Engineer: The target is a CZB domain-containing protein from Paracoccaceae: MNETLHTALRQAIGAHFSWQLHLKSGIDTGKAPMPLDQASACDCCDFGKWLAAPEQKAALGESVQFRVIDRLHREFHLCAGRVVEQIALGDLEAAHRLLETEFKPQSEHLVAGLSKWLREAGRGEAA

The starting nanobody, numbered sequentially along its chain, is: QVQLVESGGGVVQAGGSLRLSCAASGSISEIDLMAWYRQAPGNVRRLVAAILSDGTVFNYEDSVRGRFTISRDNAENTVSLQMNSLKPEDTAIYYCNVKYLDESRERFEQSWGQGTQVTVSS

The predicted pose of the binder on its target:
């Protein structure tokens, strides 16, 4: 496995799984854990910046895994933004509903996809 | 298409145990994530726990900590939920869920089981 790719994927799994804890904390306190535009923008987090880098797009942009993850990551942030928006508006019951019924399942899609890519990259390089 | 067959639900007294099982079948080479959700009366369906194909476990509900254990058998494409020290508030319909990549569509798909009722009497 490319060490840079392996590191980026492992870090992304951890970082994006932990978002539910940040969102839950925001619901519990009634204070948005970050600005809405930062939550919904897929290029503000470390992994998003890594994905957007011209070197990654040149090296990986034609792979199915890259395209699938790029889409899931954007969808993840759009969903996170919806939760943050409801926290900021003070509708904490709606924020909780979105967290449980939309955000957590979307986070699972992204984590599953990242884990799959990590496994496939390891098999290709280890073999 | 992935079909899911759930089993193991039923009625049990508080303090008891149940083991839920869900077998996935169909024309799919790998199931990337298997999970259990539950829906209590009057509430939304909530994610309880999930497990990746490499055995990595995610636990989502604090209220089941130490009591519920998710596991999977990749050879049989089966996910299980061992539920110990059951409480009346664990009463819910429990749903199996799986996620997998459809490479031709470049999209992660999911499938749901029909749900199995767990009722814990006090």
């Amino acid at each position: 496995m490319n060490e840079t790719l392996h590191t980026a994927l492992r870090q992304a799994i951890g970082a994006h799984f932990s978002w539910q804890l940040h969102l839950k904390s925001g619901i519990d306190t009634g204070k948005a854990p970050m600005p809405l535009d930062q939550a919904s923008a897929c290029d503000c987090c470390d992994f998003g910046k890594w994905l957007a880098a011209p070197e990654q797009k040149a090296a990986l942009g034609e792979s199915v895994q890259f395209r699938v993850i790029d889409r899931l990551h954007r969808e993840f942030h759009l969903c996170a933004g919806r939760v943050v928006e409801q926290i900021a508006l003070g509708d904490l019951e709606a924020a909780h509903r979105l967290l449980e019924t939309e955000f957590k399942p979307q986070s699972e899609h992204l984590v599953a996809g990242l884990s799959k890519w990590l496994r496939e990259a390891g098999r290709g390089e280890a073999a | 298409q992935v079909q899911l067959v759930e089993s193991g639900g039923g009625v049990v007294q508080a303090g008891g145990s149940l083991r839920l099982s869900c077998a996935a079948s169909g024309s799919i080479s790998e199931i990337d994530l298997m999970a259990w959700y539950r829906q209590a009366p009057g509430n939304v369906r909530r994610l309880v726990a999930a497990i990746l194909s490499d055995g990595t476990v995610f636990n989502y509900e604090d209220s089941v900590r130490g009591r519920f254990t998710i596991s999977r058998d990749n050879a049989e494409n089966t996910v299980s939920l061992q539920m110990n020290s059951l409480k009346p508030e664990d009463t819910a319909i429990y749903y199996c869920n799986v996620k997998y990549l459809d490479e031709s569509r470049e999209r992660f798909e999911q499938s749901w089981g029909q749900g199995t009722q767990v009722t814990v009497s006090s």

Analyst: All effects on binding are estimated from modeled structures, and none has been tested experimentally.

Engineer: The first round changes leucine 52 to phenylalanine in the binder's CDR2. What happens?

Analyst: Predicted binding is reduced. Leu52 rests against the target's Val111 and Ser115, and phenylalanine reaches the same pair. A rigid ring may fit this helical surface less well than a branched aliphatic chain. The starting design remains the template.

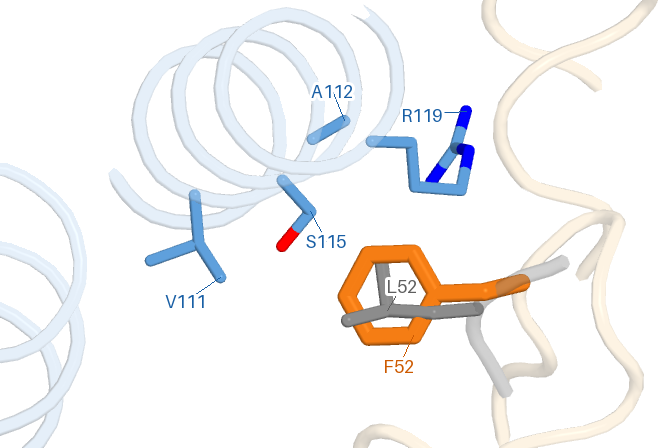
Leucine 52 to phenylalanine near Val111, Ala112, Ser115 and Arg119, with the old side chain gray, the new one orange and target residues blue. Only one of the repeated predictions is pictured each time, with dashes for its possible hydrogen bonds; the text counts only contacts that most of the models share.

Engineer: And leucine 52 to tyrosine?

Analyst: Predicted binding is much weaker, and the model finds no reliable placement for the binder. Tyrosine brings a ring plus a hydroxyl to the spot beside the target's Val111, possibly making a poor fit worse. Leucine stays.

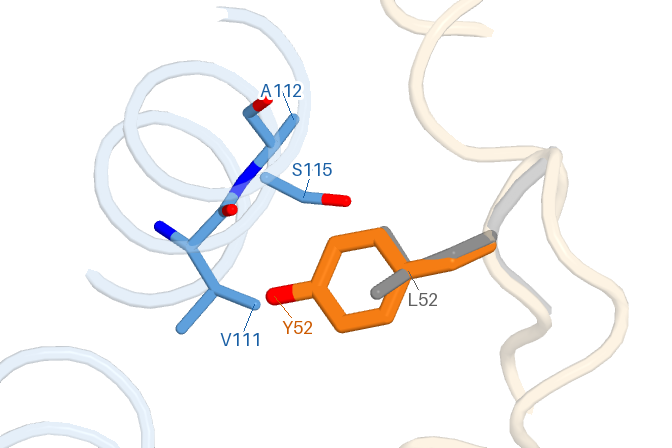
Leucine 52 to tyrosine, overlaid on the earlier pose, with target Val111, Ala112 and Ser115.

Engineer: In CDR3, what about glutamate 106 to aspartate?

Analyst: That is expected to hurt badly, and the binding mode becomes uncertain. Glu106 lies against the target's Val64, forms a salt bridge with Arg67, and hydrogen-bonds to Arg71 through backbone. Aspartate keeps the charge but is one carbon shorter, so reach probably matters.

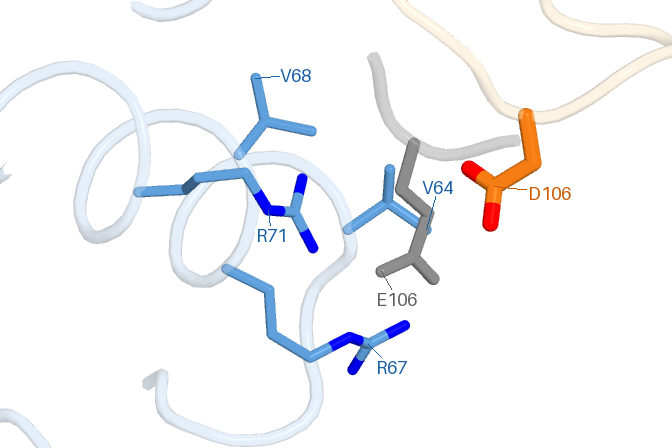
Glutamate 106 to aspartate, overlaid on the earlier pose, with target Val64, Arg67, Val68 and Arg71.

Engineer: How does lysine 99 to threonine fare, also in CDR3?

Analyst: Predicted binding falls sharply, with no dependable model of the complex. Lys99 lies along the target's Glu108 and His109 and pairs its charge with Glu108. Short, neutral threonine would probably give up both the packing and the salt bridge.

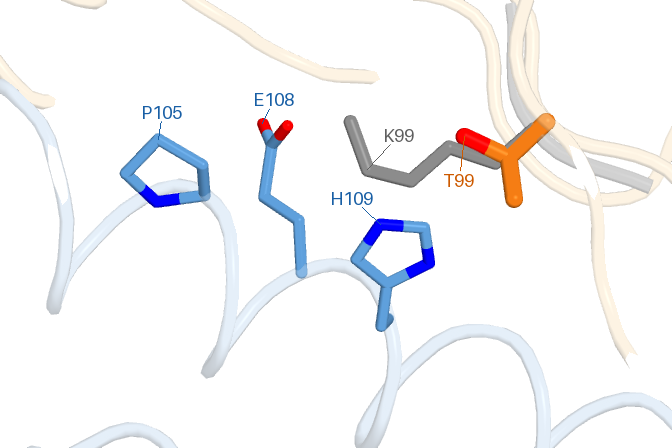
Lysine 99 to threonine, overlaid on the earlier pose, with target Pro105, Glu108 and His109.

Engineer: Suppose we change glutamate 106 to arginine.

Analyst: Predicted binding is greatly reduced, and no clear orientation emerges. A positive charge would replace the partner of the target's Arg67, with Arg71 also nearby, so repulsion is likely. Together with the aspartate result, this suggests the site wants both length and negative charge. The template is unchanged.

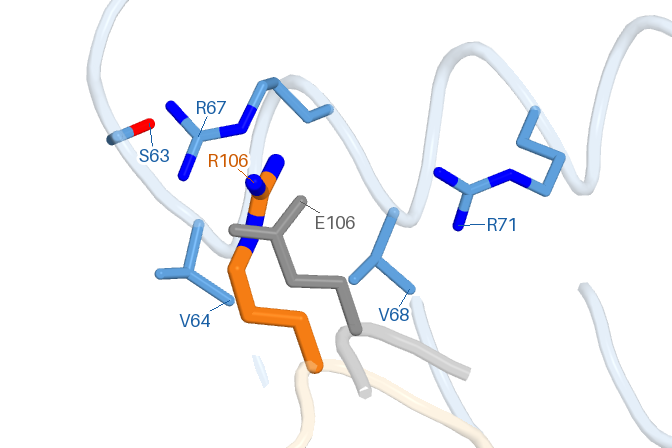
Glutamate 106 to arginine, overlaid on the earlier pose, with target Ser63, Val64, Arg67, Val68 and Arg71.

Engineer: What does leucine 101 to phenylalanine do in CDR3?

Analyst: Predicted binding is improved, and this becomes the template. Both side chains touch the target's Val68 and Lys116, but the ring may cover the valine and the lysine's hydrocarbon stem more fully. Elsewhere, the binder's Asp32 gains packing with target Ala112, and its Tyr37 with target Glu108. The gain comes even though the binder's Glu30 and Asp32 lose their salt bridges to Lys116.

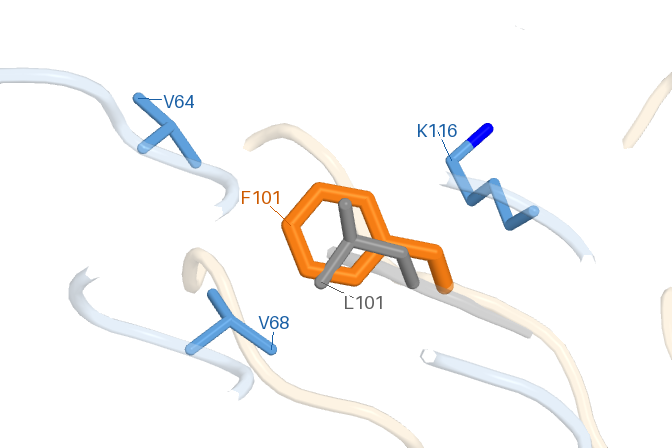
Leucine 101 to phenylalanine, with target Val64, Val68 and Lys116.

Engineer: Then phenylalanine 101 to serine?

Analyst: It is expected to hurt severely, and the binder's position can no longer be trusted. Small, polar serine offers little to cover the target's Val68 and Lys116. The three residues seen here suggest that nonpolar bulk is what counts, so Phe101 stays.

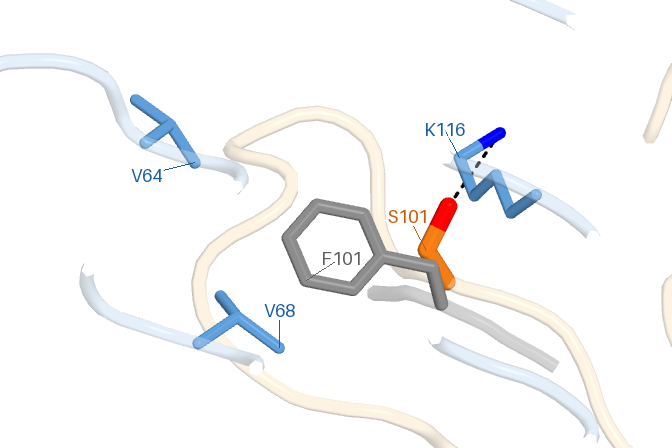
Phenylalanine 101 to serine, with target Val64, Val68 and Lys116.

Engineer: Further along CDR3, what about phenylalanine 108 to isoleucine?

Analyst: Predicted binding is stronger, so Ile108 joins Phe101 in the template. The ring touches the target's Val68, Leu72, Ala112, Gly113 and Lys116, whereas isoleucine settles against His109, Ala112 and Gly113. The binder also loses packing from its Leu33 to target Ala112 and from its Lys99 to target Pro105. Those losses don't explain an improvement, though a compact side chain may sit more comfortably where alanine and glycine leave the helix flat.

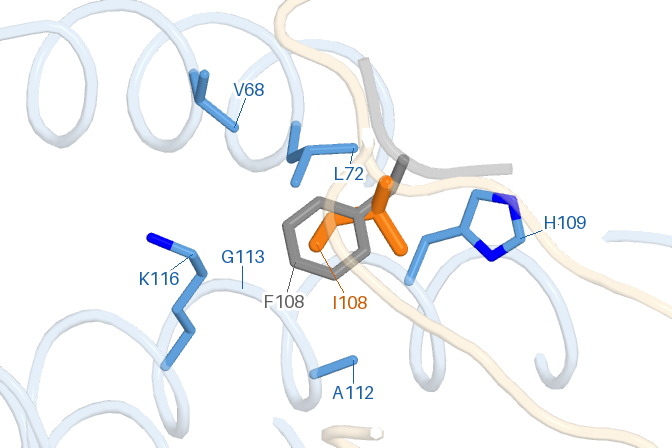
Phenylalanine 108 to isoleucine, with target Val68, Leu72, His109, Ala112, Gly113 and Lys116.

Engineer: How about glutamine 110 to histidine, in the same loop?

Analyst: Predicted binding drops steeply, leaving the arrangement of the complex in doubt. Gln110 leans on the target's His109, and a stiff ring may be unable to copy its flexible fit. That modest contact hardly accounts for so large a loss.

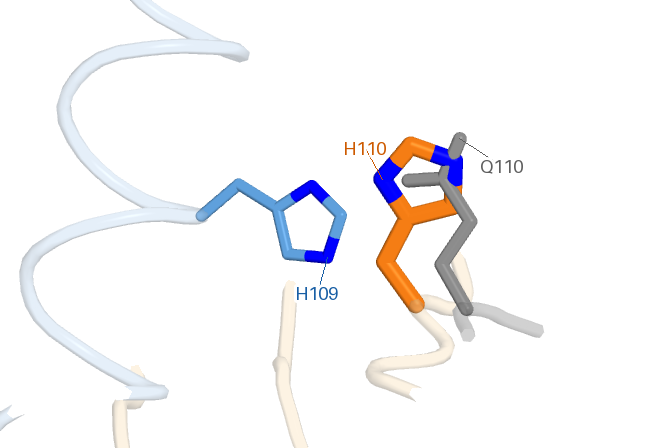
Glutamine 110 to histidine, with target His109.

Engineer: What if we change isoleucine 108 to histidine?

Analyst: Predicted binding is far weaker. Histidine keeps contact with the target's Ala112 but loses His109 and Gly113, and the binder's Glu30 loses a salt bridge to target Arg123. A polar ring seems ill suited to this close packing. Ile108 stays.

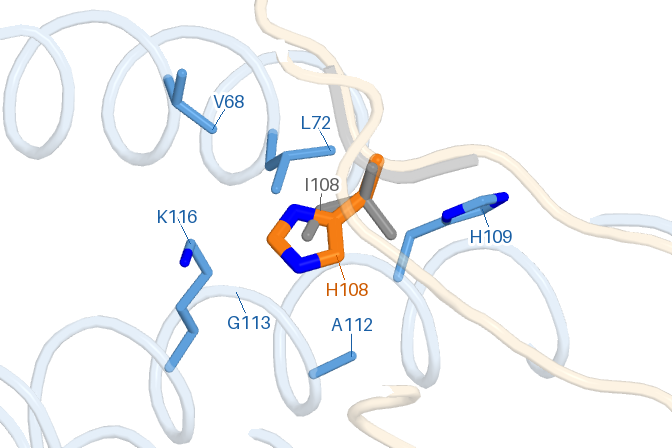
Isoleucine 108 to histidine, with target Val68, Leu72, His109, Ala112, Gly113 and Lys116.

Engineer: And lysine 99 to leucine?

Analyst: Predicted binding is about the same, but the binder docks differently. Lysine engages the target's Glu108 and His109, while leucine meets Phe17, a plausible hydrophobic partner. So this doesn't show that leucine can do lysine's job in the original arrangement. The template keeps Lys99.

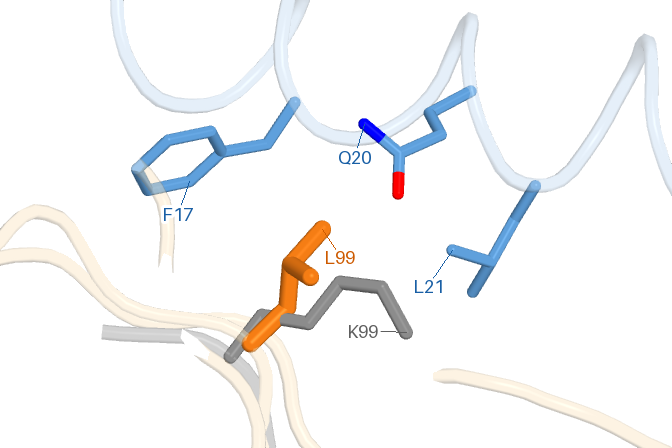
Lysine 99 to leucine, with the old binder overlaid on the new pose, near target Phe17, Gln20 and Leu21.

Engineer: With Phe101 and Ile108 in place, what does leucine 52 to phenylalanine do?

Analyst: It is expected to hurt a great deal, more than in the starting design, and now there is no convincing binding mode. The CDR3 changes apparently do nothing to accommodate a ring where leucine meets the target's Val111 and Ser115.

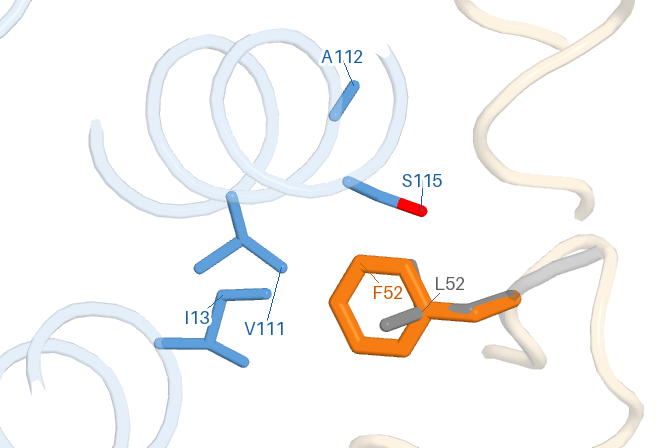
Leucine 52 to phenylalanine, overlaid on the earlier pose, with target Ile13, Val111, Ala112 and Ser115.

Engineer: And leucine 52 to tyrosine on this template?

Analyst: Again predicted binding is much reduced, and the placement is unreliable. Both aromatics lose in both backgrounds, which suggests that the target's Val111 and Ser115 favor leucine's size and shape.

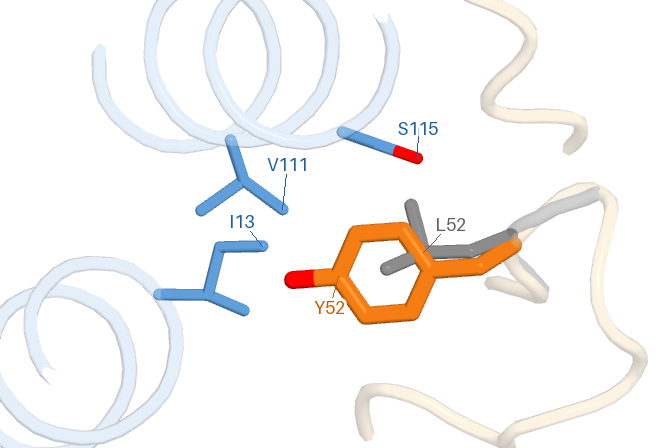
Leucine 52 to tyrosine, overlaid on the earlier pose, with target Ile13, Val111 and Ser115.

Engineer: What comes of glutamine 110 to leucine?

Analyst: Predicted binding is far weaker. The binder shifts to another orientation, and where glutamine touches the target's His109, leucine has no consistent partner. Neither histidine nor leucine stands in for glutamine, perhaps because its flexibility and amide both matter.

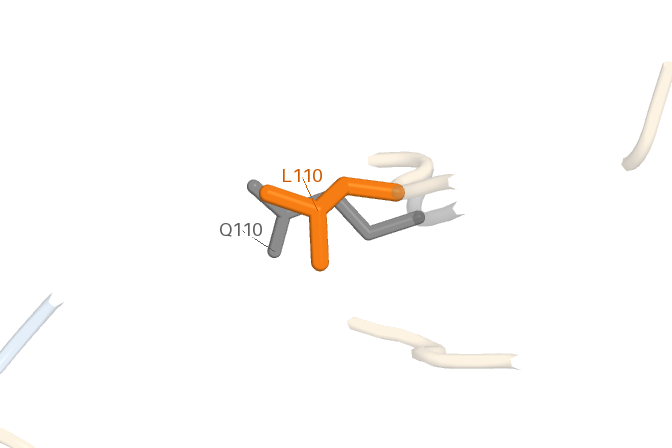
Glutamine 110 to leucine, with the old binder overlaid on the new pose and no target residue near enough to draw.

Engineer: How does isoleucine 108 to threonine do?

Analyst: A large loss of binding is predicted, with no well-defined complex. Threonine branches like isoleucine but is smaller and carries a hydroxyl, so it probably covers the target's His109, Ala112 and Gly113 poorly. As with histidine, polarity seems unwelcome.

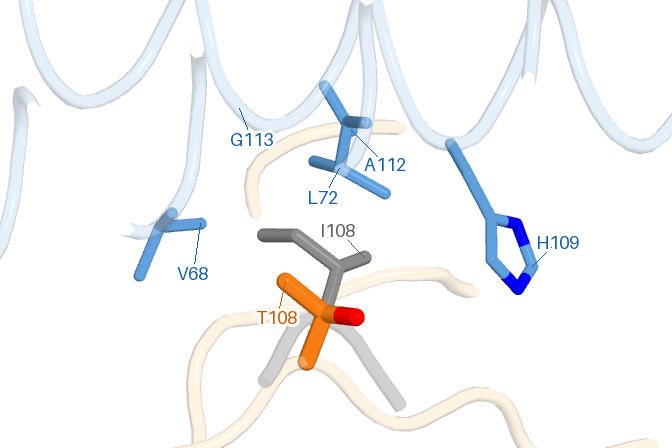
Isoleucine 108 to threonine, overlaid on the earlier pose, with target Val68, Leu72, His109, Ala112 and Gly113.

Engineer: Back in CDR2, what about serine 53 to tyrosine?

Analyst: That is expected to help, and Tyr53 enters the template. Serine hydrogen-bonds to the target's Arg119, whereas tyrosine lies against it. An aromatic face suits arginine's flat, charged end and hydrocarbon stem, which may outweigh the lost bond. The binder's Leu33 also regains contact with target Ala112.

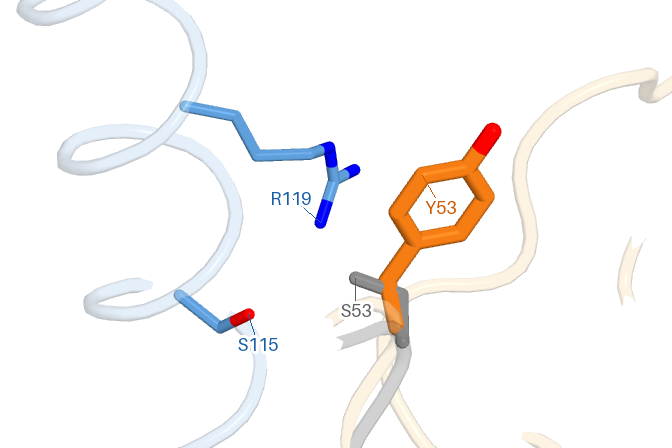
Serine 53 to tyrosine, with target Ser115 and Arg119.

Engineer: And asparagine 59 to phenylalanine, also in CDR2?

Analyst: Predicted binding is weaker, so Asn59 stays. Asparagine only grazes the target's Phe17, while the ring presses against Gln20 and Lys104, and the binder's Tyr37 gains packing with target Glu108. However, the binder's Tyr60 loses target Phe17 and Gln20, and its Leu33 loses target Ala112. The new ring may be displacing a neighbor that already serves this patch well.

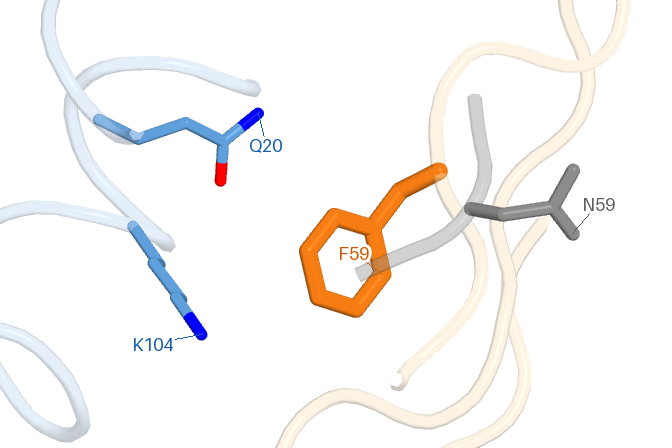
Asparagine 59 to phenylalanine, with target Gln20 and Lys104.

Engineer: Which design comes out best?

Analyst: The one combining leucine 101 to phenylalanine, phenylalanine 108 to isoleucine and serine 53 to tyrosine. Its predicted binding is much stronger than the starting design's, and its interface is modeled with confidence.

Its sequence is: QVQLVESGGGVVQAGGSLRLSCAASGSISEIDLMAWYRQAPGNVRRLVAAILYDGTVFNYEDSVRGRFTISRDNAENTVSLQMNSLKPEDTAIYYCNVKYFDESRERIEQSWGQGTQVTVSS

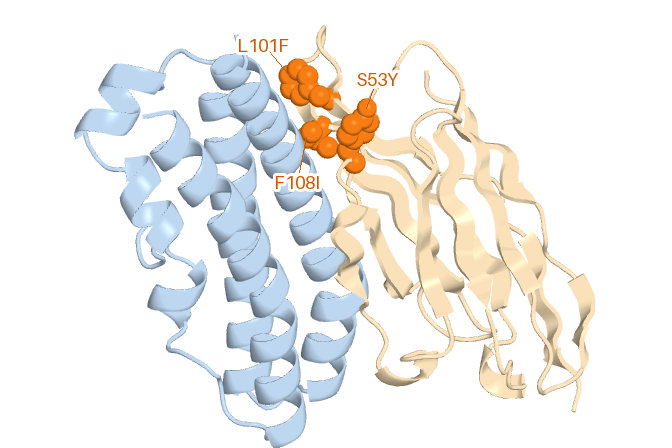
The whole final complex, with the target pale blue, the binder pale orange and side chains that differ from the start as orange spheres.

Engineer: So what does this target want from a binder?

Analyst: The predictions favor nonpolar side chains matched to each patch of its helices. That means a compact aliphatic at binder position 108 against the target's His109, Ala112 and Gly113, and leucine at 52 against Val111 and Ser115. Aromatics are favored at 101, over the target's Val68 and Lys116, and at 53, against Arg119.

Around these, the predictions favor keeping the binder's Glu106 for its reach to target Arg67, Lys99 beside target Glu108 and His109, and Gln110, although its role is unclear. The binder's Phe58 and Tyr60 cover target Phe17, its Glu30 and Asp32 pair with target Arg119, and its Arg46 pairs with target Glu100, though no round changes those positions.

The predictions argue against rings at binder positions 52 and 59, polar residues at 101 and 108, a shorter or positive side chain at 106, threonine at 99, and histidine or leucine at 110. Fit seems to matter more than added contacts.